# Reshaping a nanobody against a HicB antitoxin

An aspartate sits on a strand of the target, followed directly by two phenylalanines, so that a negative charge lies beside oily rings. The target is a type II toxin-antitoxin system HicB family antitoxin from Parahaliea, and the binder is a nanobody.

Target: MIKMMEVNGFRATVDYDPDIEMFRGEFVGLNGGADFFSDSVKGLKREAERSLKEFIAVCEERGLPVKKDYSGRFNVRVDPQLHEEAVQVARAAGISLNKLVEKALEHELKDSA

Starting nanobody: QVQLQESGGGLVEAGGSLRLSCLGSGLLSRFTTIGWFRQAPGKEREFVASIQISGFYRNYADSVKGRFTISRDNAKNTVYLQMSSLKPEDTAVYYCAGFRSGSRSVWGQGTQVTVSS

Predicted starting complex, target first:
């Protein structure tokens, strides 16, 4: 089971790994990756803070941004029929296909949260 | 699908060095993280070090900081654990493991490291 936690404005997924009998956390949205391991729920926050602090320190040493840089541009491949329907719906609504897709993503992400 | 195999273990005197290798049967880039863990007889398995496959971050247990270094060689599809200033307390079977969100971890068979005093 995957859970989310927040540490100093950054989010991490947390899951229990039965093979090592430990929790593994992994930050999302970093310019790279950082994970942490703890054998207890109590230790998760401490290890997450330590891992994040060290990740940030490395970024500062290398002159890199800490957060992942998302341009807002990406490519998708969808069913051709779905593509045609999306174009038609966007036109009927008076918006661009990009705007339609953005709205659809917003809806899906709110429902998944 | 990717299998991991450790090598490089052995007997070494206290204060000595060893380099462990973790070789993937397929590309290690299929994991987000490769980690080293160890288990001494009668003890629980413990975290030693980990490395982000597509990045620069490396994580170490406090007990090995300053003595162990984790690294990778993409061309050889291998992750290394360089162990220095070894102590009898470092005696254990060492395992490498691969982690990817949404998948069970993948483990090697282990390699024995024995540090004599």
């Amino acid at each position: 089971m995957i859970k989310m936690m927040e540490v100093n404005g950054f989010r991490a997924t947390v899951d229990y790994d039965p093979d090592i009998e430990m929790f593994r956390g992994e930050f999302v949205g970093l310019n790279g990756g950082a994970d942490f391991f703890s054998d207890s729920v109590k230790g998760l926050k401490r290890e997450a803070e330590r891992s994040l602090k060290e990740f940030i320190a490395v970024c500062e040493e290398r002159g890199l941004p800490v957060k992942k840089d998302y341009s807002g541009r990406f490519n998708v491949r969808v069913d051709p029929q779905l593509h045609e329907e999306a174009v038609q719906v966007a036109r009927a609504a008076g918006i661009s296909l990009n705007k339609l897709v953005e709205k659809a993503l917003e809806h899906e992400l709110k429902d998944s949260a | 699908q990717v299998q991991l195999q450790e090598s490089g273990g052995g007997l070494v005197e206290a204060g000595g060095s060893l380099r462990l290798s973790c070789l993937g049967s397929g590309l290690l880039s299929r994991f987000t993280t490769i980690g080293w863990f160890r288990q001494a007889p009668g003890k629980e398995r413990e975290f030693v070090a980990s490395i982000q496959i597509s990045g620069f971050y490396r994580n170490y247990a406090d007990s090995v900081k300053g003595r162990f270094t984790i690294s990778r060689d993409n061309a050889k599809n291998t992750v290394y654990l360089q162990m220095s200033s070894l102590k009898p307390e470092d005696t254990a079977v060492y395992y490498c493991a691969g982690f990817r969100s949404g998948s069970r971890s993948v483990w090697g068979q282990g390699t024995q490291v024995t540090v004599s005093s």

All structures and outcomes here are computed, with nothing measured in a lab. Numbering is sequential along each chain, and residues belong to the binder unless marked as the target's.

## Step 1: F56Y

F56 in CDR2 rests against target F55, V58, C59, R62 and L64. Does F56Y compromise recognition of the target?

Prediction: No, modelled recognition is about the same, and the starting design stays. Y56 keeps only target V58 and R62, so the interface seems to tolerate partial coverage of this mostly helical patch.

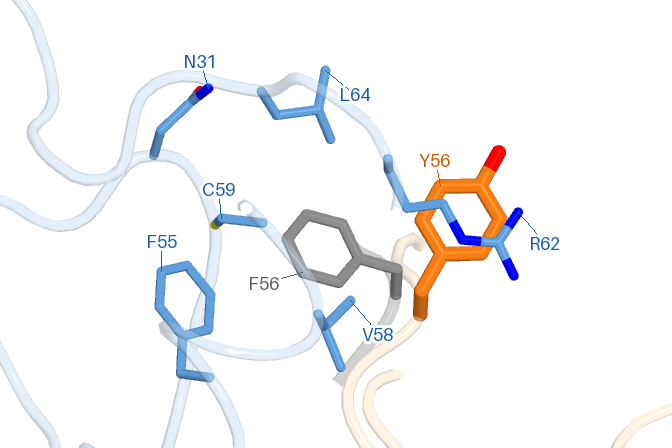
F56Y, with the old side chain gray, the new one orange, and target residues including F55, V58 and R62 blue. In every panel, a dashed line is a polar contact in that particular model; the discussion ignores those that don't recur across predictions.

## Step 2: Y57S/F99S

Y57 in CDR2 touches target A34, E54 and F55 and hydrogen-bonds to target S51. F99 in CDR3 meets target I20, R24 and F37. How does Y57S/F99S look for binding?

Prediction: Poor; computed binding deteriorates. No reliable pose emerges. Serines probably cannot fill the space the rings leave, though neither change is isolated.

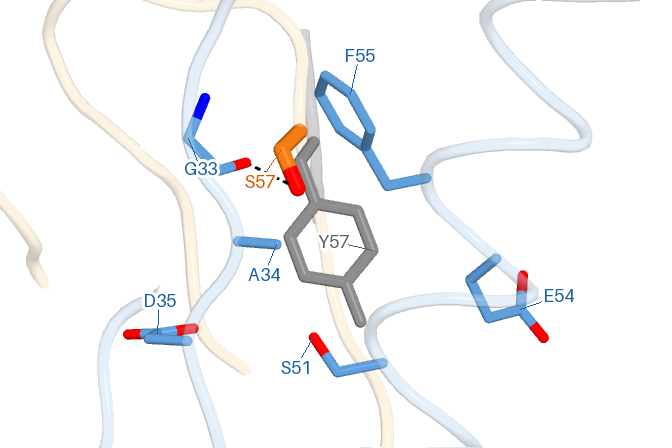
Y57S near target A34, S51, E54 and F55.

## Step 3: S50K/S105T

S50 in CDR2 hydrogen-bonds to target D35, the strand aspartate, and S105 in CDR3 to target D17. What does S50K/S105T do to affinity?

Prediction: It lowers expected affinity, and the binder's placement becomes uncertain. Lysine complements aspartate in charge but may fit badly here; threonine could also be responsible.

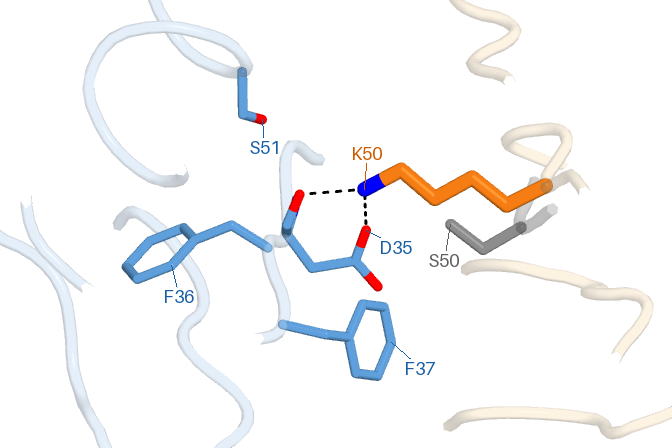
S50K near target D35, F36 and F37.

## Step 4: S50L/Y57R

S50 bonds to target D35, while Y57 spans target A34 and the helix carrying target S51. Does S50L/Y57R compromise recognition?

Prediction: No, predicted recognition holds about level, and neither change is kept. The pose shifts: L50 meets target F37, and R57 forms a salt bridge with target E47. These gains may offset framework F37 and F47 losing their hold on target F37.

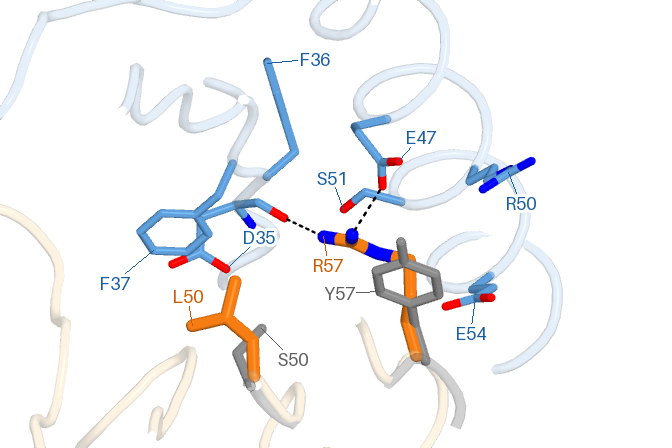
S50L/Y57R near target D35, F37 and E47, with the old binder laid onto the new pose.

## Step 5: R58S

R58 in CDR2 has no lasting contact with the target. How does R58S look for binding?

Prediction: Promising: modelled binding improves, and R58S is carried forward. S58 makes no lasting contact either, and T32 loses its hydrogen bond to target R24, so the contacts do not explain the gain.

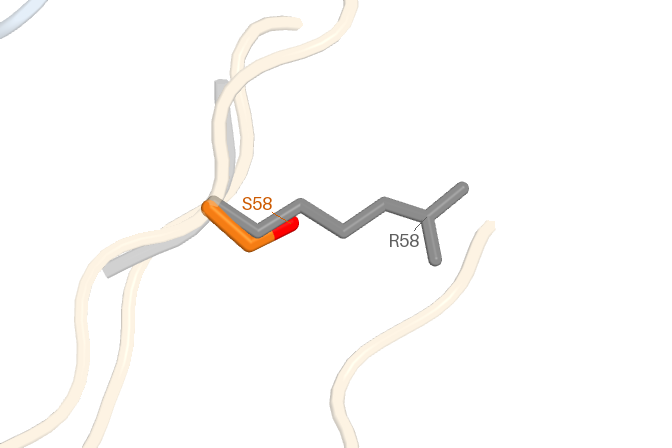
R58S, with no target residue close enough to draw.

## Step 6: R30S/Q52S

R30 in CDR1 lacks a steady partner, while Q52 in CDR2 lies against target G33. What does R30S/Q52S do to affinity?

Prediction: It lowers computed affinity relative to the best design so far. S52 only grazes target G33, and hydrogen bonds from T33 to target R24 and from Y57 to target E54 disappear. Serine may be too short at 52, although R30S could contribute.

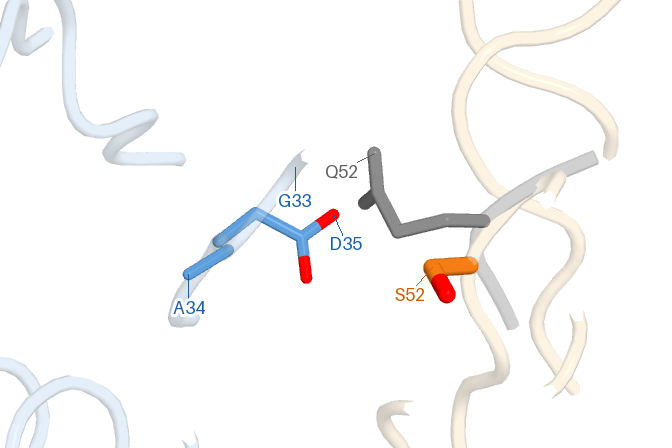
Q52S near target G33, A34 and D35.

## Step 7: F99V/S105K

F99 now leans on target R24 and F37, and S105 hydrogen-bonds to target D17 and D19. Does F99V/S105K compromise recognition?

Prediction: Yes, modelled recognition suffers badly, with no dependable pose. Valine lacks the ring's broad surface, and lysine may be too long to replace serine's close bonds; either could matter.

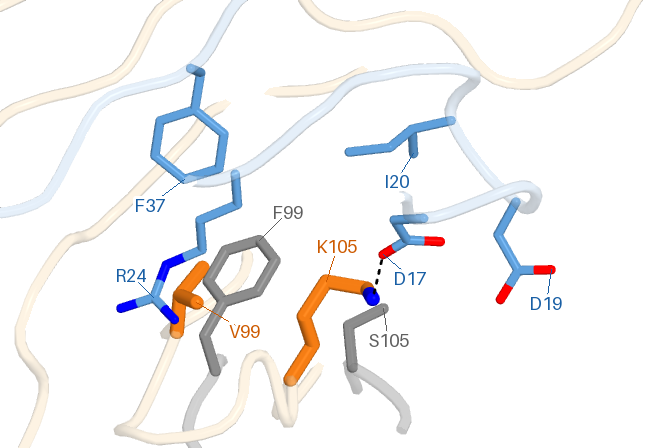
F99V/S105K near target D17, D19, R24 and F37.

## Step 8: Y57F/N59L

Y57 hydrogen-bonds to target S51 and E54, and its CDR2 neighbor N59 to the backbone of target D35. How does Y57F/N59L look for binding?

Prediction: Promising: expected binding improves, and both changes join R58S. F57 still touches target A34, E54 and F55, while L59 settles against target F36 and S51. Nonpolar packing may suit this junction of strand and helix better than polar groups, which must shed water to bond.

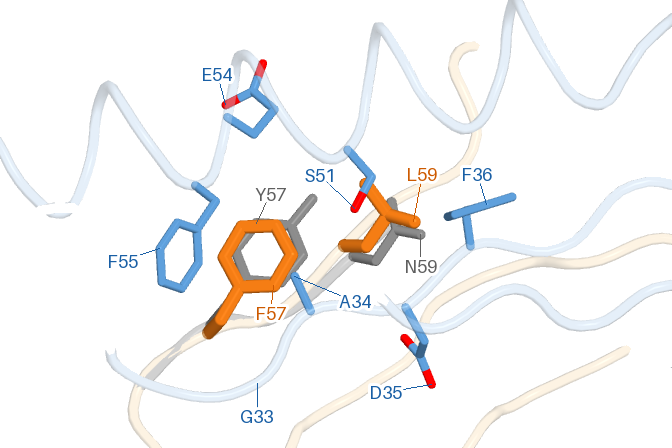
Y57F/N59L near target A34, F36, S51 and F55.

## Step 9: F56K/F99V

F56 covers the patch around target F55 and V58, and F99 contacts target I20, R24 and F37. What does F56K/F99V do to affinity?

Prediction: It sharply lowers predicted affinity. K56 scarcely reaches target R62, a like charge, and V99 retains only target R24. Losing hydrophobic contact in both places is the likely cost.

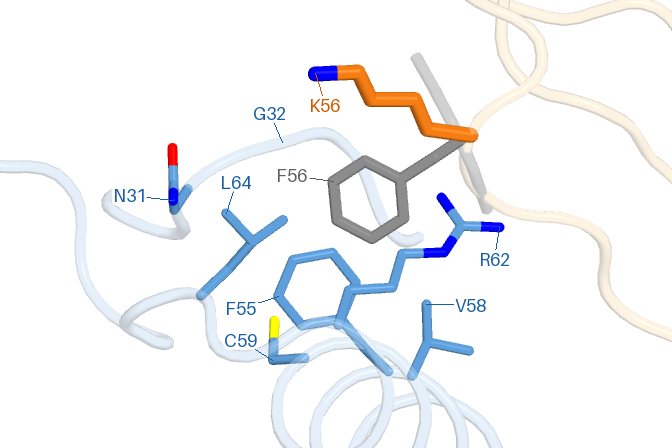
F56K near target F55, V58 and R62.

## Step 10: F56G/F57W

F56 and F57 both touch target F55, with F57 also against target A34 and E54. Does F56G/F57W compromise recognition?

Prediction: Yes, computed recognition is severely compromised, and no trustworthy pose remains. Glycine may leave the hydrophobic patch bare, and tryptophan may crowd its neighbors.

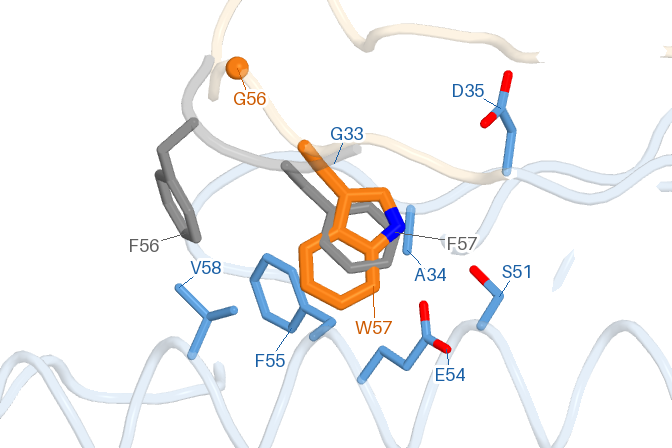
F56G/F57W near target A34, E54, F55 and V58.

## Step 11: R30S/T33S

In CDR1, R30 has no steady contact, while T33 hydrogen-bonds to target R24 and D35 and presses on the latter. How does R30S/T33S look for binding?

Prediction: Promising: modelled binding improves, and both changes are kept. S33 preserves the hydrogen bonds, suggesting that the hydroxyl is enough. Framework R45 gains contact with target I20, while E44 nears the like-charged target E21. Neither change can take sole credit.

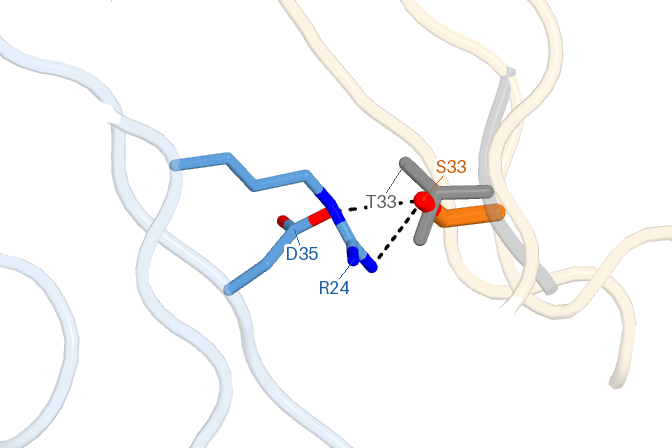
T33S near target R24 and D35.

## Step 12: S50G/F57M

S50 bonds to target D35, and F57 sits against target A34, E54 and F55. What does S50G/F57M do to affinity?

Prediction: It lowers expected affinity. M57 keeps the same partners, but G50 loses its contact and S33 its bond to target R24. The thinner polar network or methionine's flexibility may be responsible.

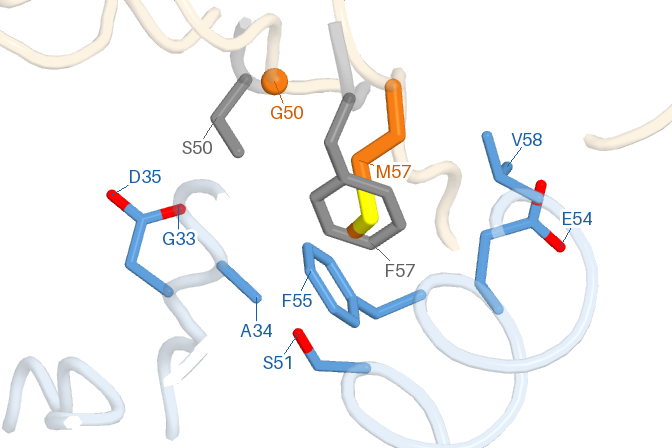
S50G/F57M near target A34, D35, E54 and F55.

## Step 13: S54D/S103G

Neither S54 in CDR2 nor S103 in CDR3 steadily touches the target. Does S54D/S103G compromise recognition?

Prediction: No, predicted recognition is essentially unaffected, and the best design so far stands. The replacements also find no partners, which probably explains the indifference.

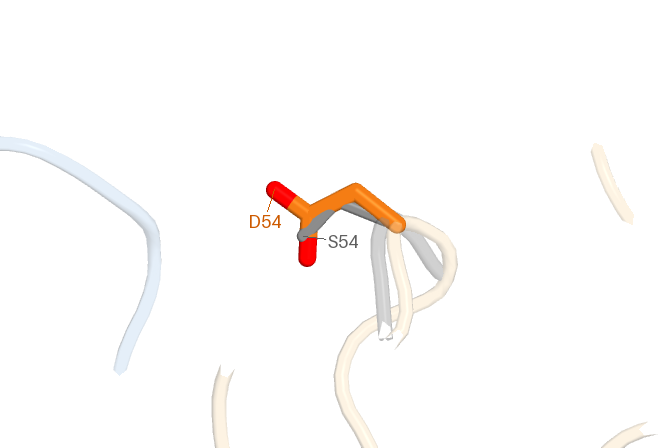
S54D, with no target residue within drawing range.

## Step 14: S54D

S54 still has no steady target partner. How does S54D alone look for binding?

Prediction: Unremarkable, with computed binding about unchanged, so S54 stays. D54 again engages nothing, and a new hydrogen bond from Q52 to target D35 brings no evident benefit.

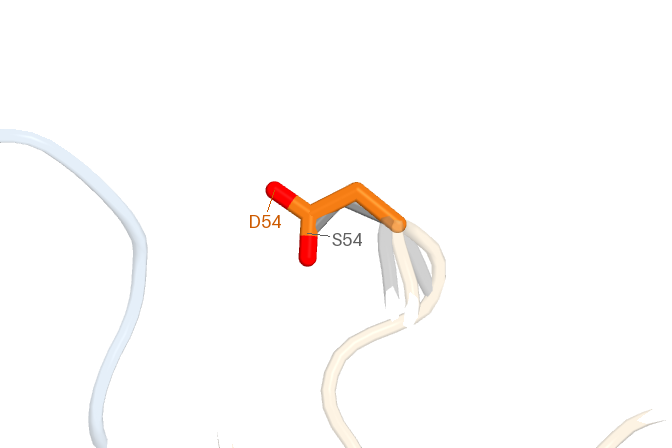
S54D alone, with no target residue near enough to show.

## Step 15: F56L

F56 lies across target F55, V58, C59, R62 and L64. What does F56L do to affinity?

Prediction: It leaves modelled affinity about the same, and F56 is retained. L56 holds target F55 and L64, while Q52 gains contacts with target A34 and D35. A smaller hydrophobic side chain appears sufficient, perhaps helped by those gains.

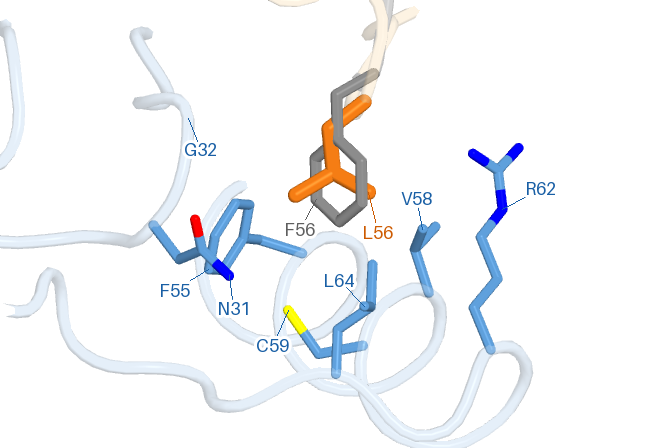
F56L near target F55, V58 and L64.

## Step 16: F57S/S105R

F57 contacts target A34, E54 and F55, and S105 hydrogen-bonds to target D17. Does F57S/S105R compromise recognition?

Prediction: Yes, expected recognition falls steeply, and the binder cannot be placed reliably. Lost packing at 57, excess bulk at 105, or both could be the cause.

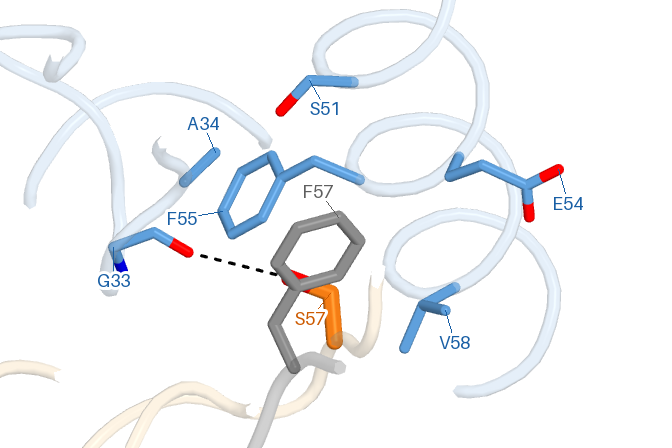
F57S near target A34, E54 and F55.

## The resulting design

The best design overall comes from step 11 and carries R30S/T33S/Y57F/R58S/N59L. Its predicted binding is far better than the starting design's, with moderate confidence in the modelled interface.

Final nanobody: QVQLQESGGGLVEAGGSLRLSCLGSGLLSSFTSIGWFRQAPGKEREFVASIQISGFFSLYADSVKGRFTISRDNAKNTVYLQMSSLKPEDTAVYYCAGFRSGSRSVWGQGTQVTVSS

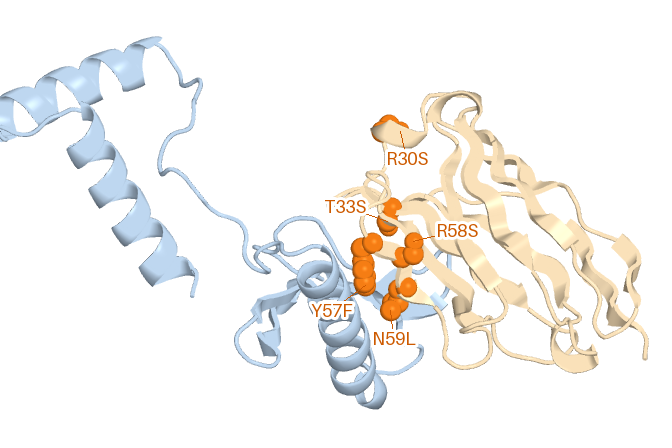
The final complex, with the target pale blue, the binder pale orange and the changed side chains as orange spheres.

## What this target wants

The predictions favor hydrophobic side chains in CDR2: phenylalanine at 56 against the target helix, with tyrosine or leucine about as good, and F57 paired with L59 between strand and helix. They also favor small hydroxyl groups at 33 and 50 facing target D35, and glutamine at 52 beside target G33. In CDR3, the favored arrangement keeps F99 against target I20, R24 and F37, and S105 bonded to target D17. Serine is preferred to arginine at 58, for no visible reason.

The predictions disfavor lysine or glycine at 50 or 56, serine, methionine or tryptophan at 57, and smaller residues at 99. They also disfavor long positive side chains at 105, despite the nearby target aspartates. Each of these warnings comes from paired changes, so the blame for any one residue remains uncertain.